# Redesigning a nanobody against a bacterial SRPBCC protein

Our target was a bacterial SRPBCC domain-containing protein.

Target sequence: MADMLHAIAIEAAPAKVYRALTTAPGLQGWWTGDAKAQARVRSVAVFGFGGGATVFRMRIVKLAPGKRVEWRCLGDDKEWKGTRLRFKLKRRKGGGTELRFTHAGWRSTKGWFRLCNTTWGALMFYLKGYVETGKKRPLFSGKA

Starting nanobody, numbered sequentially along the chain: EVQLVESGGGLVQAGGSLRLSCVASGIAVEMGPMAWYRQPPGNERDWVATIFFHILRYADSVKGRFTVSRDNAKNTLYLQMNSLEPEDTATYYCWDDSRSIWGQGTLVTVSS

The two are predicted to dock like this:
Amino acid sequence: MADMLHAIAIEAAPAKVYRALTTAPGLQGWWTGDAKAQARVRSVAVFGFGGGATVFRMRIVKLAPGKRVEWRCLGDDKEWKGTRLRFKLKRRKGGGTELRFTHAGWRSTKGWFRLCNTTWGALMFYLKGYVETGKKRPLFSGKA
Amino acid sequence: EVQLVESGGGLVQAGGSLRLSCVASGIAVEMGPMAWYRQPPGNERDWVATIFFHILRYADSVKGRFTVSRDNAKNTLYLQMNSLEPEDTATYYCWDDSRSIWGQGTLVTVSS
């Protein structure tokens, strides 16, 4: 079992980062333009790609406002199935937020592990850019 | 600047095969979802196939006959079209999800 680990500093309060992770408009600002979500434990967030040809569904398993978000990846992709996405937020001394991201529980590092690891690194900067500037520039447009 | 350039279209008889190419610049073809669409004469643009990571998806009308693939070293997306039918006549477009960019298209004409 292998985990992807990323950290990034975001010049915004943890509550603002939390909203970007848990609301549909937030997720549409940095990840995919085709995202649906409600900030409720047990709800299913839906991420569309390629004009809807590919859909990834994530169950929200933990929410602690301004502190923690965790999703469990459902069976839409064989490599993502049963993995977890964890976001931990801490207010930084001197201002802003330290975000620690984990994509946990990969059964193998073969296949798409390395490319997904690079993509998460890029997505951390897309999240930072969105939260700090308010400009919606998701990595994936999601719609044709 | 991101550009997609399709090629490989032409006239082919029913039952024949063609391979379309989409050469990308300014993006890497493996980075995000890429797709083929087609626009039959006088009709709306229809989705044909999408590739995203190892996930390949096809419209029901082309399953078993068409194959989408890519060559990362050449930064090129392909559409292999076999057992072509007159109903496959269309302008074929390559689309990149990340920037929502289209190519100019390549015309495929299938004669009976």

The structures and binding effects that follow, however plausible, were computed rather than measured.

## 1. I55Y/D97E

We began with I55Y/D97E. In the binder's CDR2, Ile55 rested against target Phe56, while CDR3's Asp97 hydrogen-bonded to target Ser141 and Gly142. The pair was predicted to weaken binding. No reliable pose emerged, so the cause stayed unclear, and we kept the parent sequence.

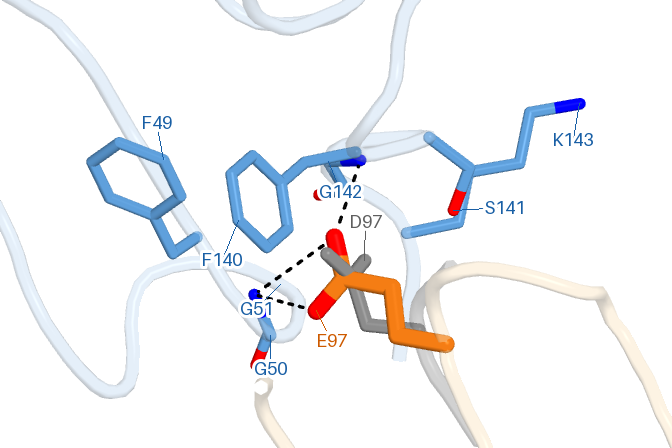
D97E near target Gly50, Ser141 and Gly142, with the old side chain gray, the new one orange and target residues blue. Each close-up shows one of several predicted models, with close polar atoms joined by dashes; the text follows the consensus of the predictions, so the two can differ.

## 2. F52K/R57Q

Both changes in F52K/R57Q fell in CDR2, where Phe52 touched target Phe49 and Thr54, and Arg57 hydrogen-bonded to the backbone of target Ala53. Predicted binding weakened sharply. The mutant could not be placed confidently, but a charged lysine plausibly suited that aromatic neighborhood poorly.

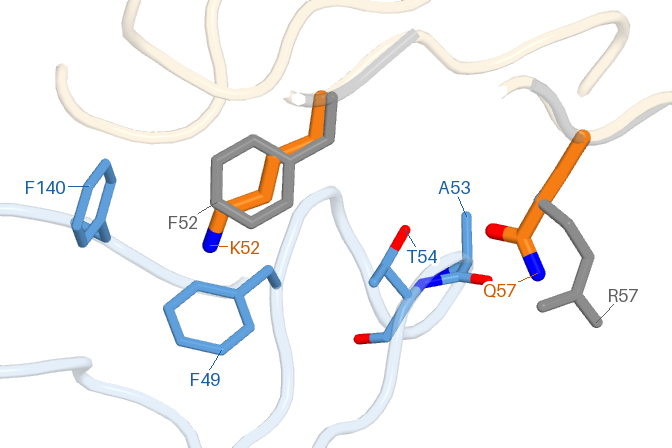
F52K/R57Q laid onto the parent's pose, beside target Phe49, Ala53 and Thr54.

## 3. F53Y/H54R

Next door in CDR2 came F53Y/H54R. Phe53 lay against target Trp112, Leu115 and Cys116, and His54 hydrogen-bonded to target Asp77 and Trp112. Binding was predicted to stay about level, so the parent sequence stood. Tyr53 lacked the Leu115 contact, and Arg54 traded the hydrogen bonds for a salt bridge to target Glu79. Perhaps gains and losses cancelled.

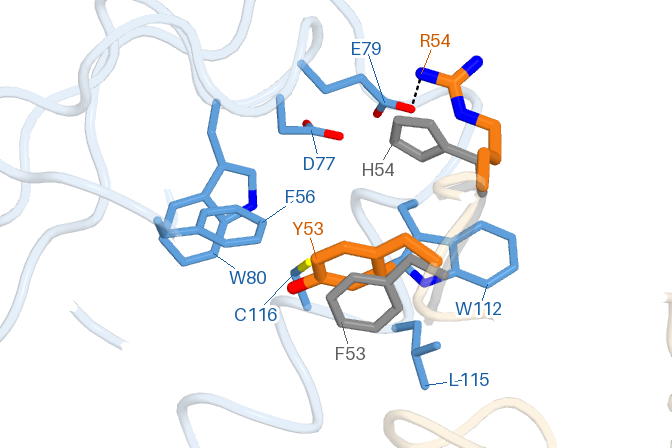
F53Y/H54R among target Asp77, Glu79, Trp112 and Cys116.

## 4. F53Y/W95D

F53Y/W95D paired the same tyrosine with a change in CDR3, where Trp95 leaned on target Gly50, Lys143 and Ala144. This mutant was predicted to weaken binding severely, and it gave no dependable pose. Since tyrosine had just been tolerated, suspicion fell on replacing a broad ring with a small acid.

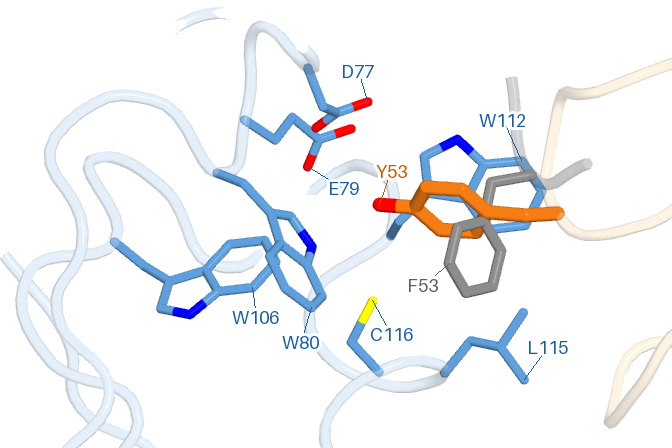
F53Y near target Trp112, Leu115 and Cys116.

## 5. F53Y/S100N

F53Y/S100N again replaced the ring beside target Trp112, along with CDR3's Ser100, which only grazed target Ser141, Lys143 and Ala144. These changes were predicted to strengthen binding, and both entered the parent sequence. Tyr53 now hydrogen-bonded to target Thr119, binder Asp97 gained a bond to the backbone of target Gly50, and Asn100 remained peripheral. The new bonds may have helped, although neither change was tested alone.

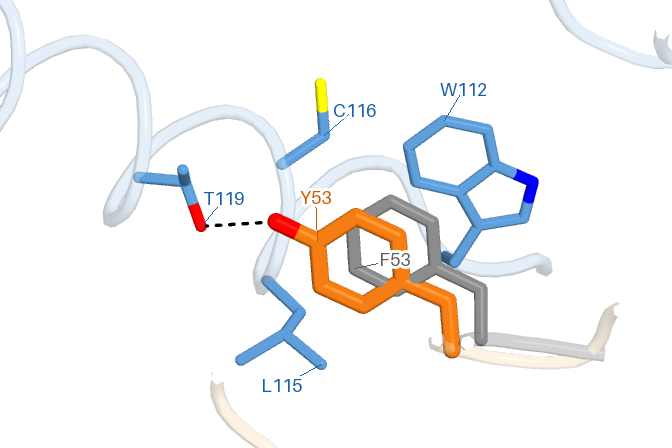
F53Y with target Trp112, Leu115, Cys116 and Thr119.

## 6. M34I/R57K

In M34I/R57K, CDR1's Met34 had no lasting target contact, whereas CDR2's Arg57 bonded to target Ala53. Modelled binding strengthened, and both changes were carried forward. Ile34 also stayed off the target, and Lys57 merely brushed Ala53. Binder Asp97 added a bond to the backbone of target Ser141, but the contacts offered no clear explanation.

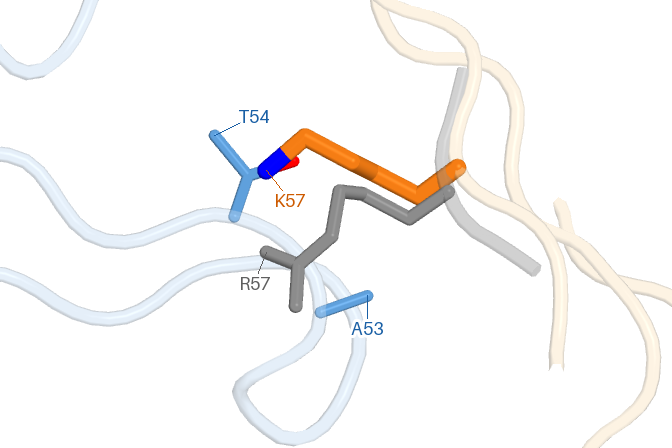
R57K beside target Ala53 and Thr54.

## 7. T50F/K57W

T50F/K57W put two rings into CDR2, where Thr50 touched target Ala53 and Lys57 skimmed it. The result was a predicted weakening of binding. Phe50 reached target Phe49 and Phe140, among others, and Trp57 hydrogen-bonded to target Thr54. But the pose shifted, and binder Pro33 lost target Phe49 and Gly50. The added bulk probably displaced a better fit.

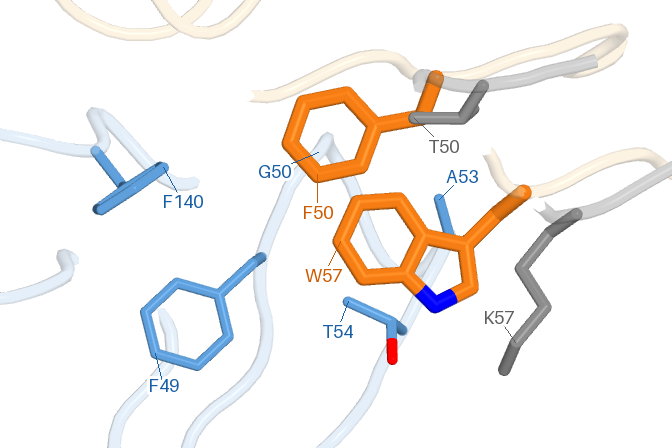
T50F/K57W with target Phe49, Ala53, Thr54 and Phe140.

## 8. W95R/R99Q

Back in CDR3, W95R/R99Q replaced the tryptophan against target Gly50, Lys143 and Ala144, and an arginine that scarcely reached target Tyr126. Binding was predicted to weaken greatly. No trustworthy pose was found, but both an acid and a base at binder position 95 had now accompanied large losses, suggesting that the ring mattered.

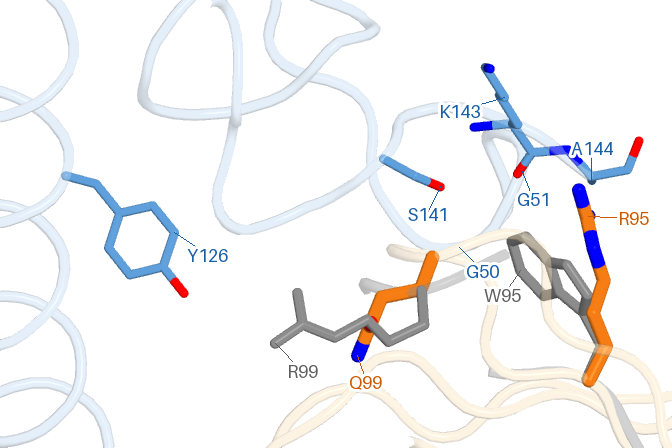
W95R/R99Q overlaid on the parent's pose, near target Gly50, Tyr126, Lys143 and Ala144.

## 9. P33A/F52L

P33A/F52L altered two residues sharing target Phe49 and Phe140: CDR1's Pro33, which also met target Gly50, and CDR2's Phe52, which also met target Thr54. Together they were predicted to weaken binding. Ala33 kept only Phe140, while Leu52 kept all its partners. Either smaller side chain could have loosened the packing.

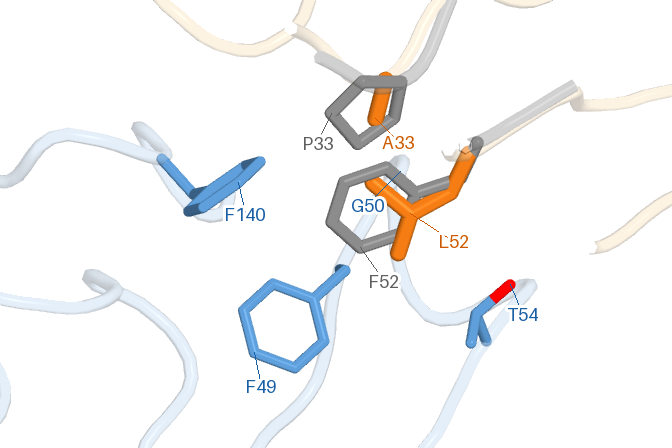
P33A/F52L beside target Phe49, Gly50, Thr54 and Phe140.

## 10. M31S/F52G

M31S/F52G changed that same phenylalanine along with CDR1's Met31, which rested on target Thr118. Here predicted binding weakened drastically, with no convincing pose. Lysine, leucine and glycine at binder position 52 had all appeared in poorer mutants, hinting at a preference for an aromatic ring.

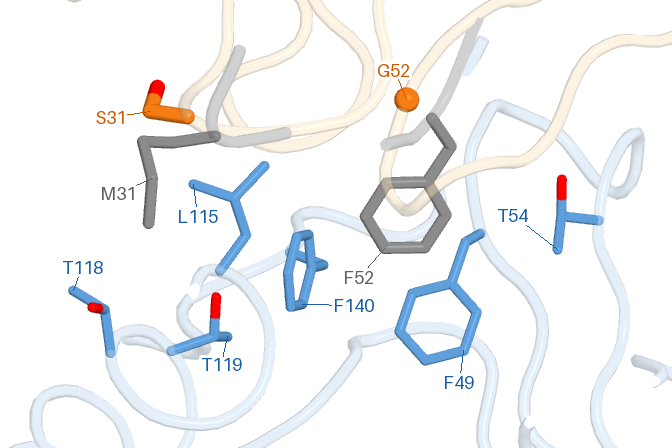
M31S/F52G placed on the parent's pose, with target Phe49, Thr54, Thr118 and Phe140.

## 11. I55F/S98V

Before I55F/S98V, CDR2's Ile55 touched target Phe56, and CDR3's Ser98 hydrogen-bonded to the backbone of target Leu139. The changes were predicted to weaken binding. Phe55 extended to target Thr54 and Asp77, Val98 exchanged the hydrogen bond for contact with target Phe140, and binder Asp97 lost a bond to target Ser141. Extra packing apparently failed to compensate.

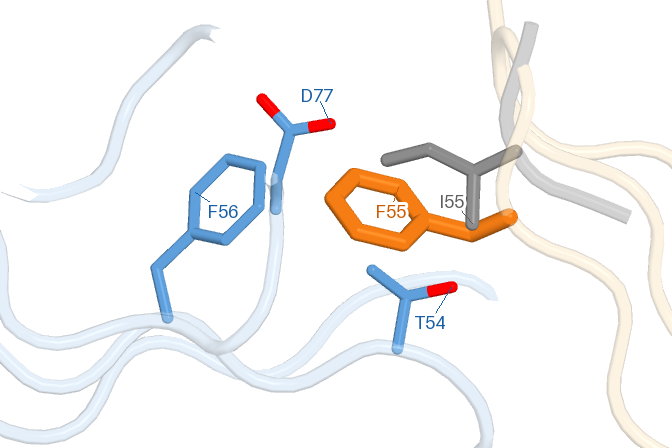
I55F near target Thr54, Phe56 and Asp77.

## 12. M31F/S98H

M31F/S98H revisited the binder's methionine on target Thr118 and its serine bonded to target Leu139. Binding was predicted to strengthen, and this mutant became the parent sequence. Phe31 spanned Leu115 and Thr118 on the target's helix, while His98 gave up the hydrogen bond and lay against target Leu139 and Phe140. Either ring, or both, may have covered the surface better.

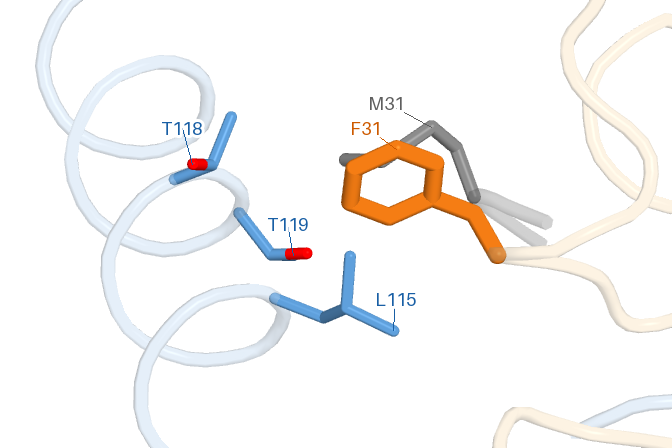
M31F beside target Leu115, Thr118 and Thr119.

## 13. L56I/H98N

L56I/H98N changed CDR2's Leu56, which had no stable target contact, and the new histidine on target Leu139 and Phe140. Computed binding weakened. Asn98 restored the backbone bond to Leu139 but lost the packing, and binder Asn100 slipped off target Lys143. Histidine's fit seemed worth more than that bond, though Ile56 could have contributed.

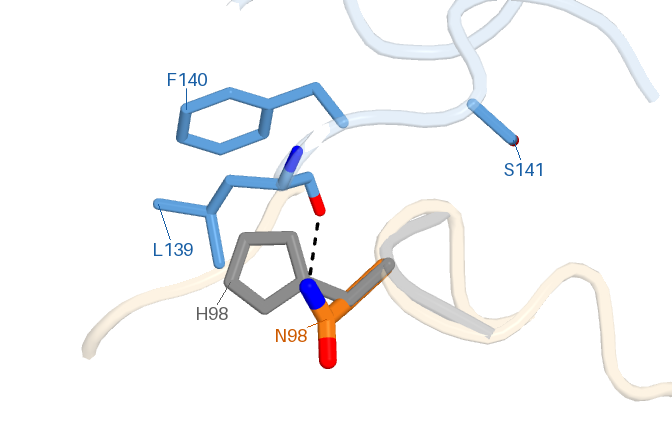
H98N with target Leu139, Phe140 and Ser141.

## 14. A28I/P33A

A28I/P33A stayed within CDR1, where Ala28 made no consistent contact and Pro33 met target Phe49, Gly50 and Phe140. Predicted binding was essentially unchanged, and we kept the parent sequence. Ala33 again touched only Phe140. That pointed toward F52L as the liability in mutant 9, unless Ile28 masked a cost here.

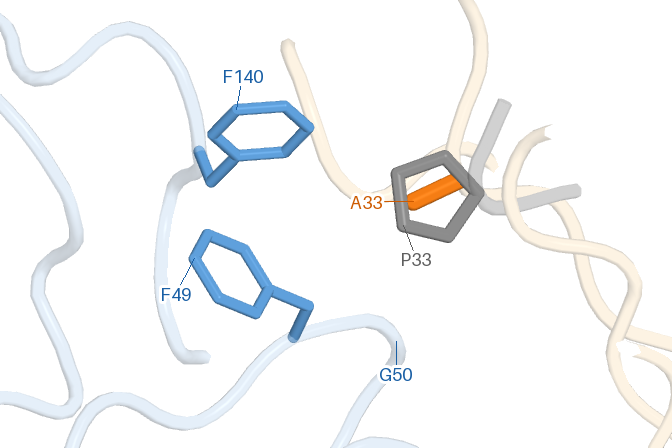
P33A near target Phe49, Gly50 and Phe140.

## 15. T50F/Y53F

In CDR2, T50F/Y53F replaced the threonine on target Ala53 and the tyrosine bonded to target Thr119. This combination was predicted to weaken binding substantially. Phe53 lost that bond, and although Phe50 touched more of the target, binder Phe52 lost target Thr54 and binder Pro33 lost target Gly50. Crowding, as suspected in mutant 7, may have compounded the missing hydroxyl.

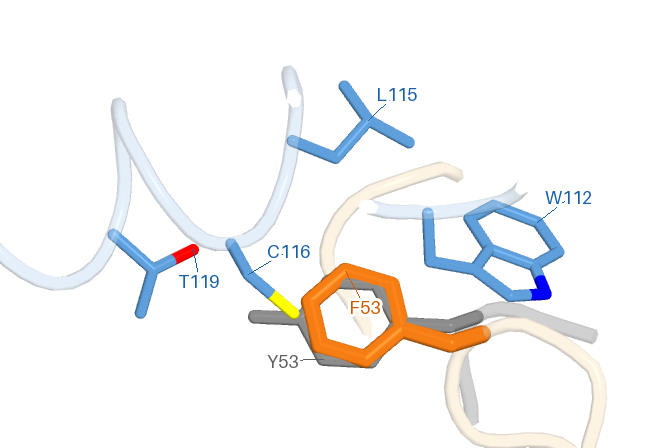
Y53F among target Trp112, Leu115, Cys116 and Thr119.

## 16. Y53G/D97I

Y53G/D97I changed the binder's Tyr53, which contacted target Trp112, Leu115 and Thr119, and its Asp97, which bonded to target Ser141 and Gly142. A steep weakening of binding was predicted. The pose was uncertain, but glycine offered no ring and isoleucine no side-chain hydrogen bonds, so either could have been responsible.

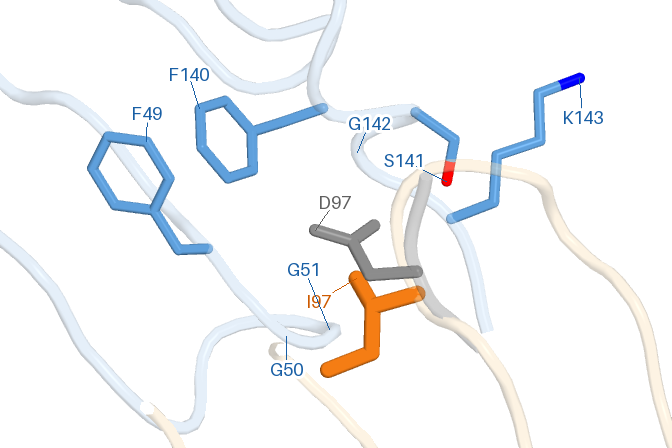
Y53G/D97I superimposed on the parent's pose, showing D97I near target Gly50, Ser141 and Gly142.

## What this target wanted

The best design was mutant 12, carrying M31F/M34I/F53Y/R57K/S98H/S100N. Together these changes were predicted to strengthen binding greatly over the start, with a confidently modelled interface.

Final sequence: EVQLVESGGGLVQAGGSLRLSCVASGIAVEFGPIAWYRQPPGNERDWVATIFYHILKYADSVKGRFTVSRDNAKNTLYLQMNSLEPEDTATYYCWDDHRNIWGQGTLVTVSS

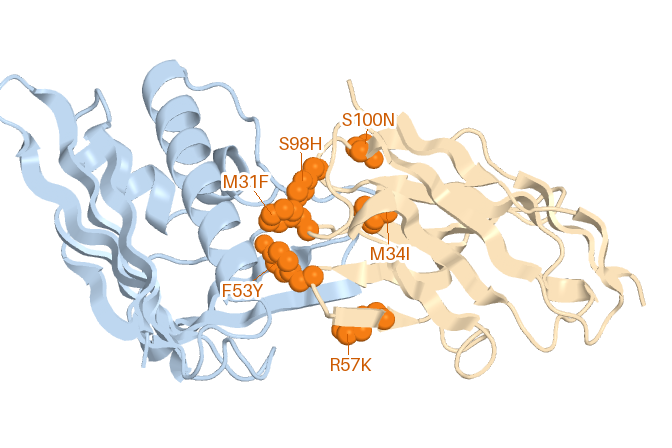
The whole final complex, with the target pale blue, the binder pale orange and the changed side chains as orange spheres.

So what should we take away? Changes always came in pairs, so the preferences at single positions remained inferences. The predictions favored rings on three target patches. Binder Phe31 and Tyr53 covered the helix around target Leu115, with the tyrosine's hydroxyl reaching Thr119. Binder Phe52 sat against target Phe49 and Phe140. Binder Trp95 and His98 lined the target's loop from Leu139 to Ala144.

The favored design also kept polar anchors: binder Asp97 bonded to target Ser141 and Gly142, and binder His54 to target Asp77 and Trp112. Arginine appeared tolerable at binder position 54, as did alanine at 33.

The predictions disfavored charge at binder positions 52 and 95, smaller residues at 52, replacement of Asp97, and bulky rings at 50 and 55, where threonine and isoleucine fared better. Touching more of this target was not enough, since several such mutants gave up contacts that the binder already had.